Reading a minibinder's interface with a cubilin CUB domain

The surface in question lies near the N-terminus of a CUB domain from human cubilin. It consists of short strands with accessible backbone groups and neighbouring loops that present a tyrosine and a methionine. A helical minibinder of 73 residues covers it.

Target: CGGTFYMAEGIFNSPGYPDIYPPNVECVWNIVSSPGNRLQLSFISFQLEDSQDCSRDFVEIREGNATGHLVGRYCGNSFPLNYSSIVGHTLWVRFISDGSGSGTGFQATFMKI

Starting binder: SQADLVREFLAKLGLGDQAEEIIREVERIARRQGQPLYTIDQVLDYLLDNGLADKYSKDELMAIFEEVFLANA

In silico complex, binder last:
């Protein structure tokens, strides 16, 4: 699961979506558009097992890469539906599931703005 | 588009005649995994699984692909 898209718009899912996502996975997606573009990330669906401080199953979003500007860390049903990157043309999205939580996961879209 | 980049990339590898077949197979792999679209990692893994591992590493293939991306950026 995971990998890199070199495109200005697209759609991707957590593993198993819309069925229950598998335990103990880590997926990382990189969305890379041409320099000078900005990206909007939107979630059509988002349902992860809830946990204190999203310490178990979560989606983490950053501009750039794994050490880039943190957009947020989300679980349960509290994810914002739309995010527009401030400066960058690359988004980094990480999904983590542990051994004991479950949900339907997510479906996300991205497009340049 | 990503598909256009992949076509150009495959042409550089001498696989231009097979590009549409390779793209269709990678799309099927992505769909079987419940993903609407393939990633470049899936293209590279497909090529390595289907004969290019004797000539290339994944890192080498990614570098060639990134040259194609930058030329079209």
């Amino acid at each position: 699961c995971g990998g890199t898209f070199y495109m200005a718009e697209g759609i991707f899912n957590s593993p198993g979506y819309p069925d229950i996502y598998p335990p103990n996975v880590e997926c990382v997606w990189n969305i890379v558009s041409s320099p000078g573009n900005r990206l909007q990330l939107s979630f059509i669906s988002f349902q992860l097992e809830d946990s204190q401080d999203c310490s178990r199953d979560f989606v983490e979003i950053r501009e750039g890469n794994a050490t880039g500007h943190l957009v947020g860390r989300y679980c349960g049903n509290s994810f914002p539906l739309n995010y527009s990157s401030i400066v960058g043309h690359t988004l980094w999205v990480r999904f983590i599931s542990d051994g004991s939580g479950s949900g339907t996961g997510f479906q996300a879209t991205f497009m340049k703005i | 588009s990503q598909a256009d980049l992949v076509r150009e990339f495959l042409a550089k590898l001498g696989l231009g005649d097979q590009a549409e077949e390779i793209i269709r197979e990678v799309e099927r792999i992505a769909r079987r995994q419940g993903q609407p679209l393939y990633t470049i990692d899936q293209v590279l893994d497909y090529l390595l699984d289907n004969g290019l591992a004797d000539k290339y590493s994944k890192d080498e293939l990614m570098a060639i692909f990134e040259e194609v991306f930058l030329a079209n950026a």

All structures and outcomes here come from computational prediction and assessment of the interface, not from measurement.

At the start, the binder's loop from G34 to T39 runs across target N13, I11, M7 and F5. Binder I40 and D41, in helix 3, meet target T4. Target Y6 is surrounded by binder Q2 from helix 1, I40, and F65, E66 and F69 from helix 4. Each step makes replacements in the template, meaning the best design so far, and is judged against it.

Step 1. Does Q35->N/D41->A reduce the binder's affinity for the target? Prediction: yes, greatly. In the template, binder Q35 rests against target N13 and hydrogen-bonds to its backbone, while D41 touches target G3 and bonds to the backbone of T4. Asparagine has less reach than glutamine, and alanine has no polar side chain. Either could matter, but the variant yields no reliable bound structure, and the effects cannot be separated.

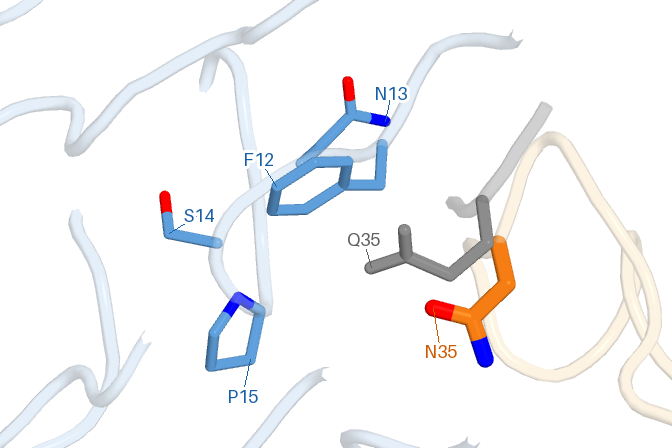
Q35->N near target F12, N13 and S14, with the old side chain gray, the new one orange and target residues blue. These views use one predicted model apiece and draw its polar contacts as dashes; the text goes by what most predictions agree on, which may be fewer bonds.

Step 2. Is the L37->M variant worse at binding than the template? Prediction: no, they are comparable. Methionine lies against target M7, G10 and I11 just as leucine does. One hydrophobic side chain apparently stands in for the other at this loop position, and the template is unchanged.

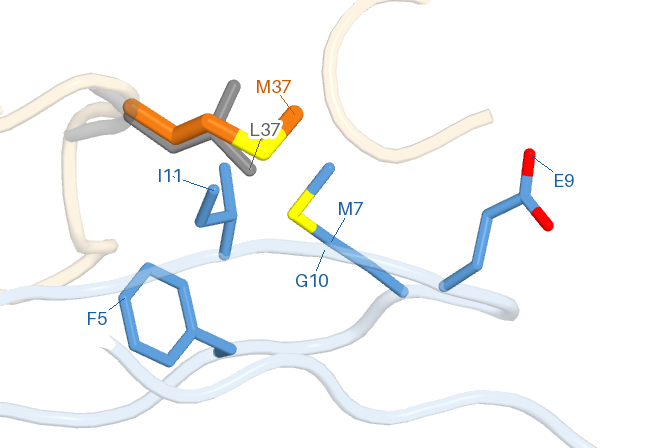
L37->M beside target M7, G10 and I11.

Step 3. Compared with the template, does I40->Y improve binding? Prediction: no, binding declines. Tyrosine keeps the backbone pairing with target T4 and the contact with Y6, and it adds packing on target F5 and a hydrogen bond to the Y6 backbone. However, binder Q2 loses its own bond to that backbone, and binder T39 loses contact with T4. The large ring seems to gain its contacts at its neighbours' expense.

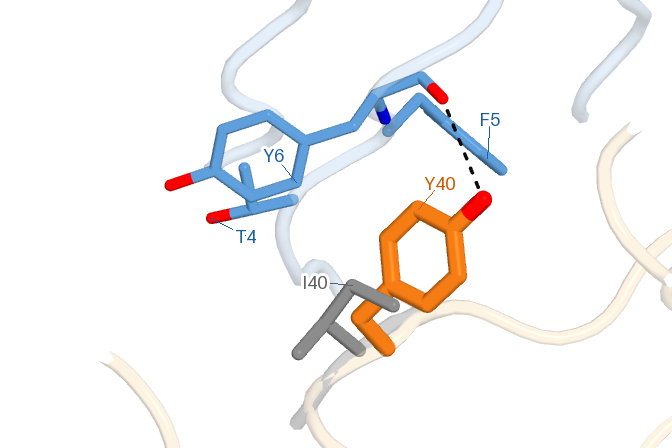
I40->Y beside target T4, F5 and Y6.

Step 4. Does Q2->F/I40->V reduce affinity? Prediction: yes, it does. Phenylalanine lies against target Y6 and M7 but cannot make glutamine's hydrogen bond to the Y6 backbone. Valine preserves isoleucine's contacts with target T4 and Y6, while binder L37 loses touch with target M7. The missing hydrogen bond is a plausible cause, though the smaller valine may contribute.

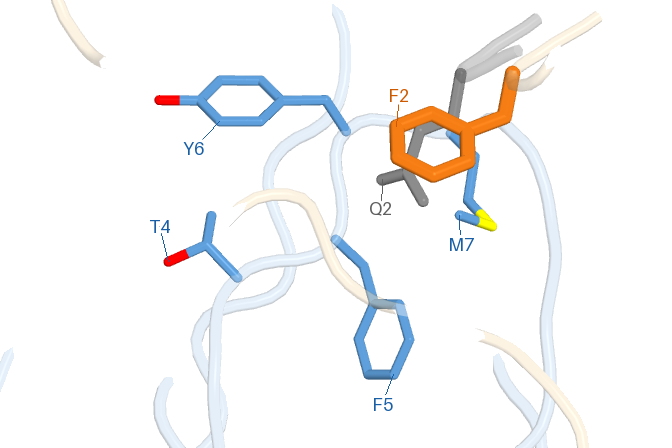
Q2->F beside target F5, Y6 and M7.

Step 5. Is the Q2->L variant a worse binder than the template? Prediction: yes, worse. Leucine is close to glutamine in size but lacks the amide that bonds to the backbone of target Y6. That suggests bulk alone is insufficient here, although the modelled complex is too uncertain to show what leucine touches.

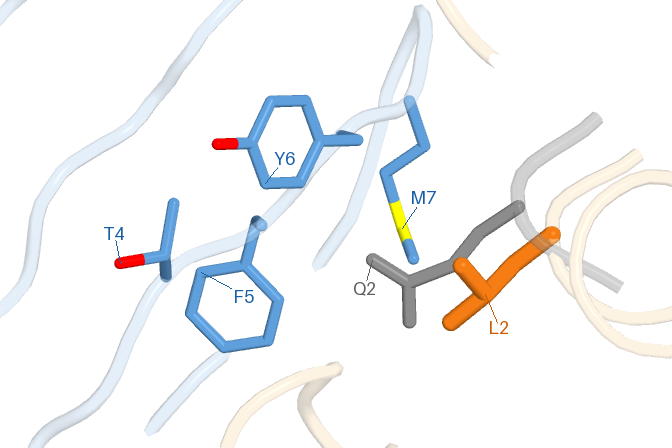
Q2->L near target Y6 and M7.

Step 6. Set against the template, does Q2->A bind better? Prediction: no, it binds less well. Alanine still touches target M7, and binder I40 gains packing on target T4, but the hydrogen bond to the Y6 backbone is gone. Small and large nonpolar side chains share this deficit, which points to the glutamine amide as the useful feature.

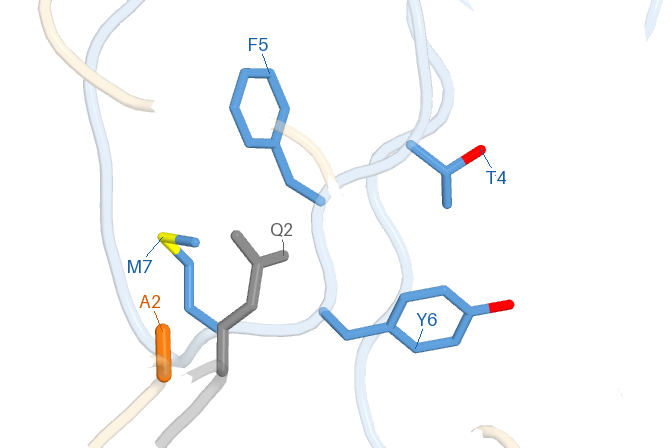
Q2->A near target Y6 and M7.

Step 7. Does D41->Y lower affinity for the target? Prediction: yes, sharply. Aspartate sits against target G3 and offers a compact carboxylate to the backbone of T4. A rigid aromatic ring probably cannot put a hydrogen-bond acceptor in the same place, but no dependable bound arrangement emerges to confirm this.

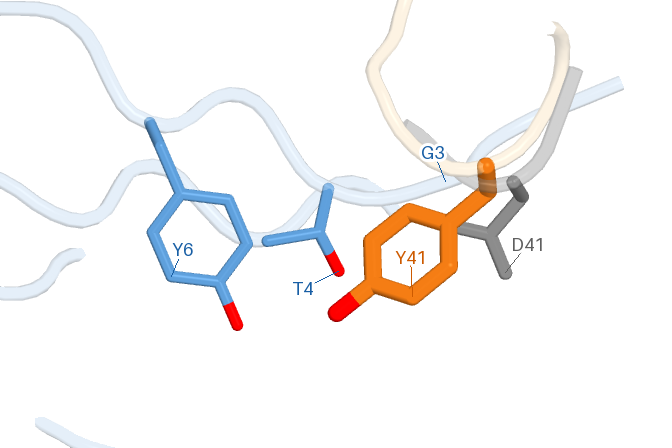
D41->Y, laid onto the template's pose, near target G3, T4 and Y6.

Step 8. Is the I40->E variant worse at binding than the template? Prediction: yes, far worse. Isoleucine provides a nonpolar surface for target Y6, right beside the backbone pairing with target T4. Glutamate would bring a charge into that spot, where shedding water is likely to be costly. This remains an inference, since the variant cannot be placed on the target with confidence.

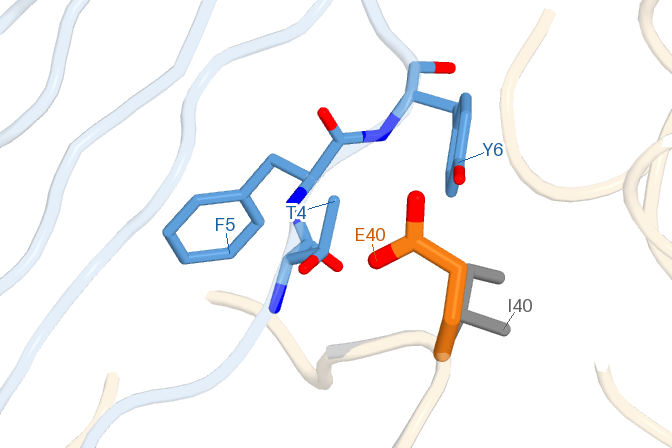
I40->E, laid onto the template's pose, near target T4, F5 and Y6.

Step 9. Compared with the template, does L37->N improve binding? Prediction: yes, binding improves. Asparagine keeps the contact with target M7 and trades leucine's packing on G10 and I11 for a hydrogen bond to the I11 backbone. Binder P36 also loses contact with target N13. Satisfying a backbone group on this strand appears to be worth more than covering it with leucine or methionine. L37->N joins the template.

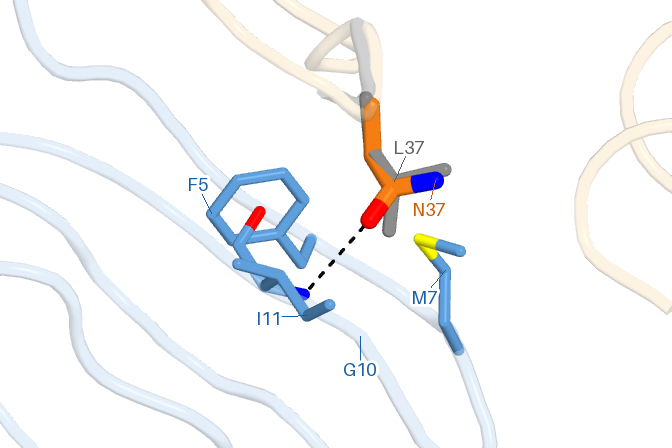
L37->N beside target M7, G10 and I11.

Step 10. Does V68->I reduce affinity? Prediction: no, it leaves it about as it is. Although this helix 4 position is next to binder F69, neither valine nor the slightly larger isoleucine makes lasting contact with the target. The template keeps valine.

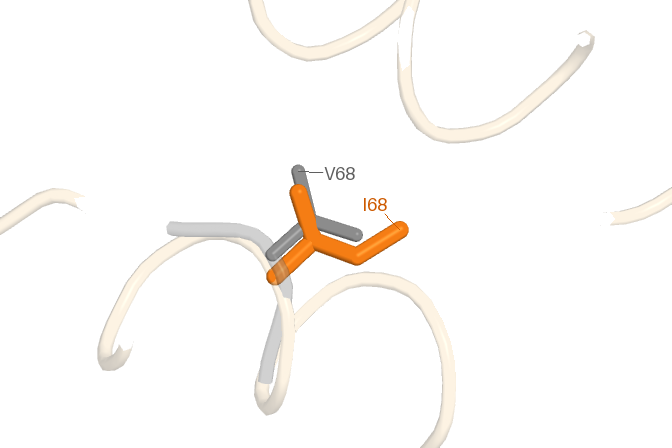
V68->I, with no target residue close enough to draw.

Step 11. Is the D41->E variant a worse binder than the template? Prediction: no, it is better. Glutamate retains the contact with target G3 and the bond to the T4 backbone, and it now also packs against T4 and hydrogen-bonds to its side chain. Binder T39 gives up its own contact with T4. The extra methylene seems to let the same acidic group engage the threonine more fully. D41->E is carried forward alongside L37->N.

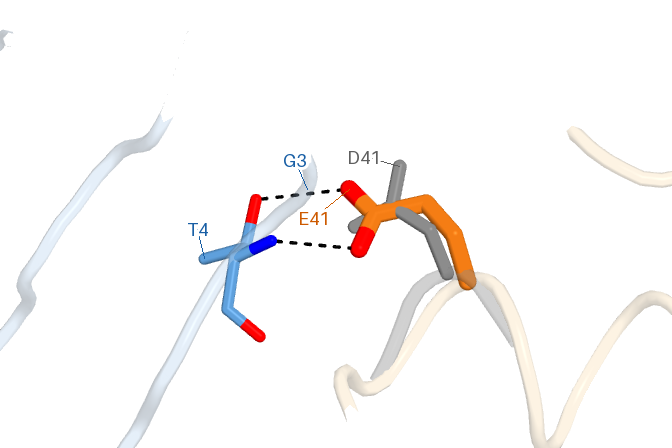
D41->E beside target G3 and T4.

Step 12. Relative to the template, does R32->E improve binding? Prediction: no, binding is on a par. The replacement reverses a charge in helix 2, but neither side chain has a stable partner on the target. It is not kept.

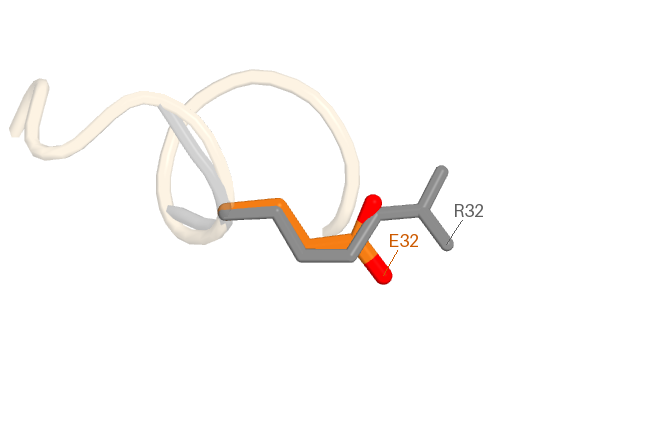
R32->E, with no target residue within drawing range.

Step 13. Does Q2->R/Y38->I reduce affinity? Prediction: yes, by a wide margin. Arginine touches target M7 but, although it can donate hydrogen bonds, does not reproduce glutamine's bond to the Y6 backbone. In the loop, tyrosine only grazes target F5, and isoleucine grazes F5 and M7. Gains elsewhere, a bond from binder E66 to target Y6 and packing of binder F69 on target S33, do not compensate. The lost bond fits the earlier results at position 2, but removing the tyrosine may also matter.

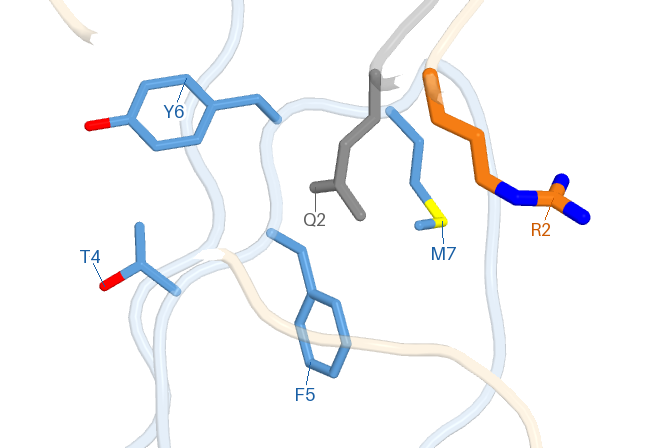
Q2->R near target F5, Y6 and M7.

Step 14. Is the F9->L/A11->E variant worse at binding than the template? Prediction: no, it is better. Both positions lie in helix 1, and neither holds a contact with the target before or after, so the contacts do not explain the gain. The pair might alter how the helix carrying Q2 settles against the rest of the binder, but that is conjecture, and neither replacement is tested alone. Both enter the template.

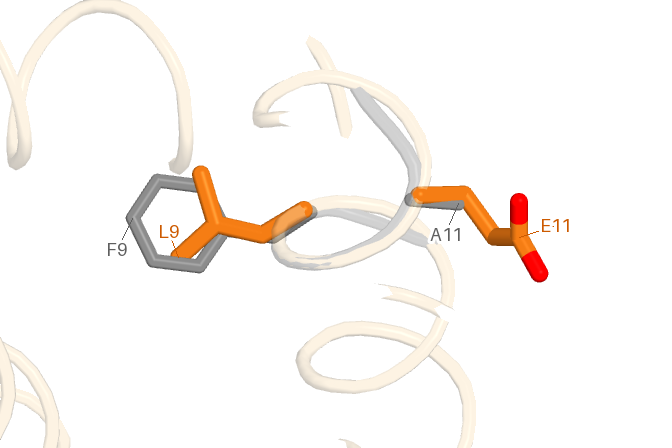
F9->L/A11->E, with no target residue near enough to show.

Step 15. Compared with the template, does L70->E bind better? Prediction: no, about the same. This helix 4 position makes no sustained contact with the target as either leucine or glutamate. The same change to an acid that is so costly at interface position 40 is tolerated here. The template keeps leucine.

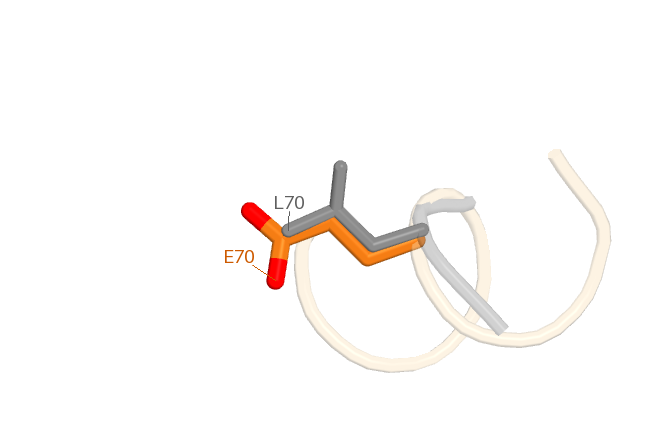
L70->E, with no target residue close enough to draw.

Step 16. Does P36->V/A73->K lower affinity? Prediction: yes, severely. Valine touches target I11 as proline does, and lysine at the binder's C-terminus packs against target S34 and P35, where alanine only brushes S34. Yet binder Q35 loses both its packing and its hydrogen bond at target N13. Proline restricts the backbone and may hold the loop so that Q35 can reach, although lysine's share in the decline is unknown.

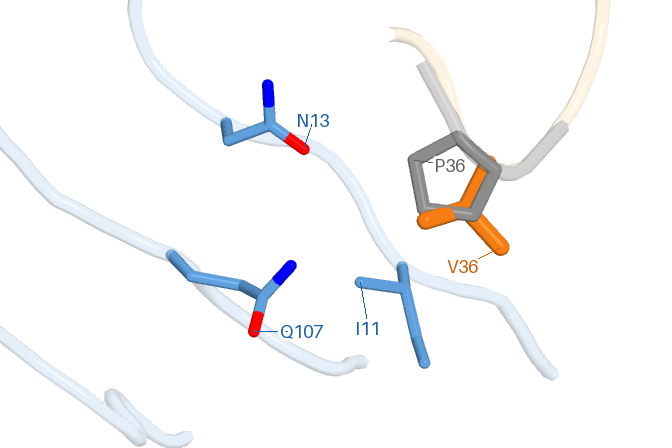
P36->V near target I11, N13 and Q107.

Step 17. Is R32->E, now made in the template carrying F9->L/A11->E, worse at binding? Prediction: no, the two are comparable. As in step 12, neither arginine nor glutamate engages the target, which suggests that this charge matters little. Arginine stays.

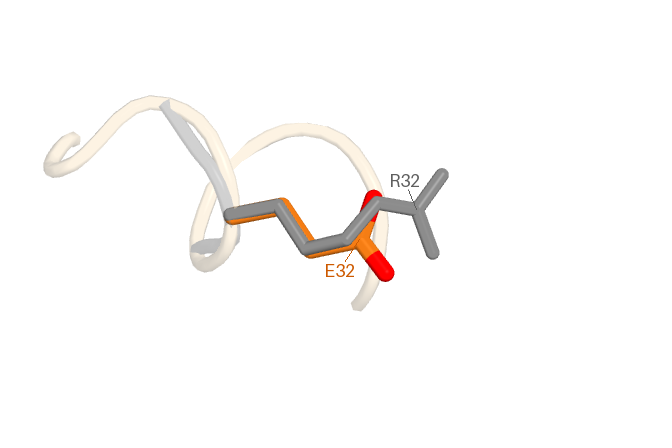
R32->E, with no target residue close enough to show.

Step 18. Against the template, does Q2->W/P36->I improve binding? Prediction: no, binding declines. Tryptophan covers target Y6 and M7 without bonding to the Y6 backbone. Isoleucine keeps the contact with target I11, and binder F69 gains one with target S34, but binder Q35 again lets go of target N13. That loss accompanies both replacements of P36, supporting a role for proline in shaping the loop, though neither step isolates it.

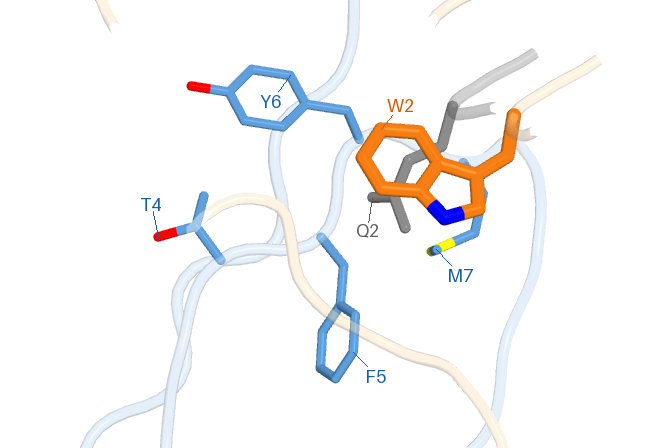
Q2->W beside target Y6 and M7.

Step 19. Does F69->L reduce the binder's affinity? Prediction: yes, greatly. The phenylalanine in helix 4 spans target Y6, V32 and S33, whereas leucine reaches only Y6. Both are hydrophobic, so the ring's breadth and reach probably make the difference. The template keeps phenylalanine.

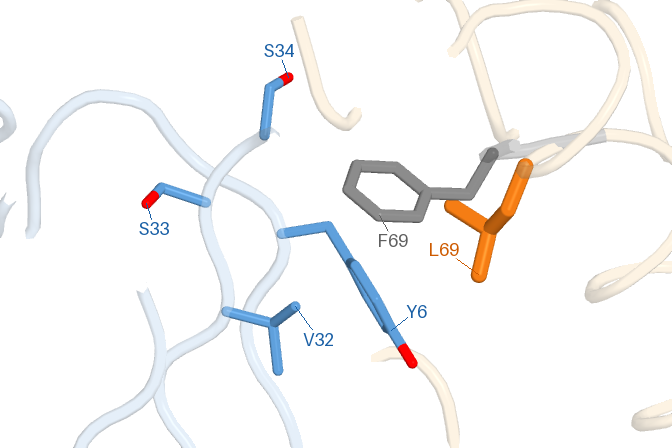
F69->L near target Y6, V32 and S33.

The best design overall is the template from step 14, carrying F9->L/A11->E/L37->N/D41->E. It is predicted to bind far better than the starting design, and its interface is modelled with confidence.

Final binder: SQADLVRELLEKLGLGDQAEEIIREVERIARRQGQPNYTIEQVLDYLLDNGLADKYSKDELMAIFEEVFLANA

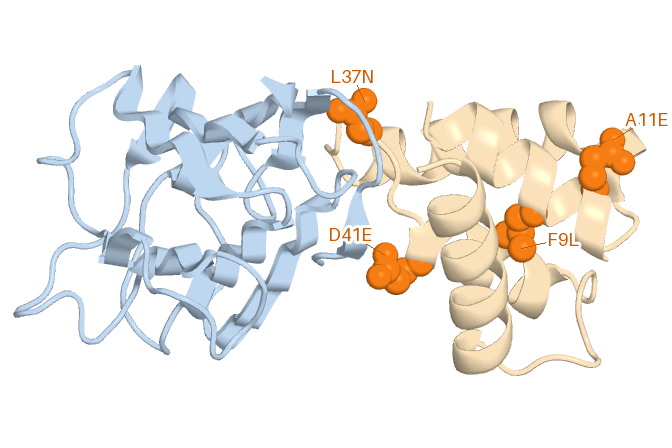
The whole final complex, with the target pale blue, the binder pale orange and the side chains that differ from the start as orange spheres.

For this target, the predictions favor polar side chains that fit its accessible backbone. These are glutamine at binder position 2 for target Y6, asparagine at 37 for target I11, and glutamate at 41, which reaches both backbone and side chain of target T4. They also favor keeping binder Q35 and P36 in the loop at target N13, though that evidence comes only from paired replacements.

Around the ring of target Y6, the predictions favor nonpolar packing: isoleucine at binder position 40, whose backbone pairs with target T4, and phenylalanine at 69, which extends to target V32 and S33. Binder F65 also packs on Y6, and G34 and T39 contribute loop contacts, but none of these is varied. Away from the interface, L9 and E11 help as a pair for reasons unknown, while the replacements tried at 32, 68 and 70 make little difference.

The predictions argue against trading the amide at binder position 2 for nonpolar contact, putting an acid or a bulky ring at 40, putting tyrosine at 41, and shrinking the side chain at 69. Added contacts are not expected to help when they cost a neighbour its hydrogen bond to the target's backbone.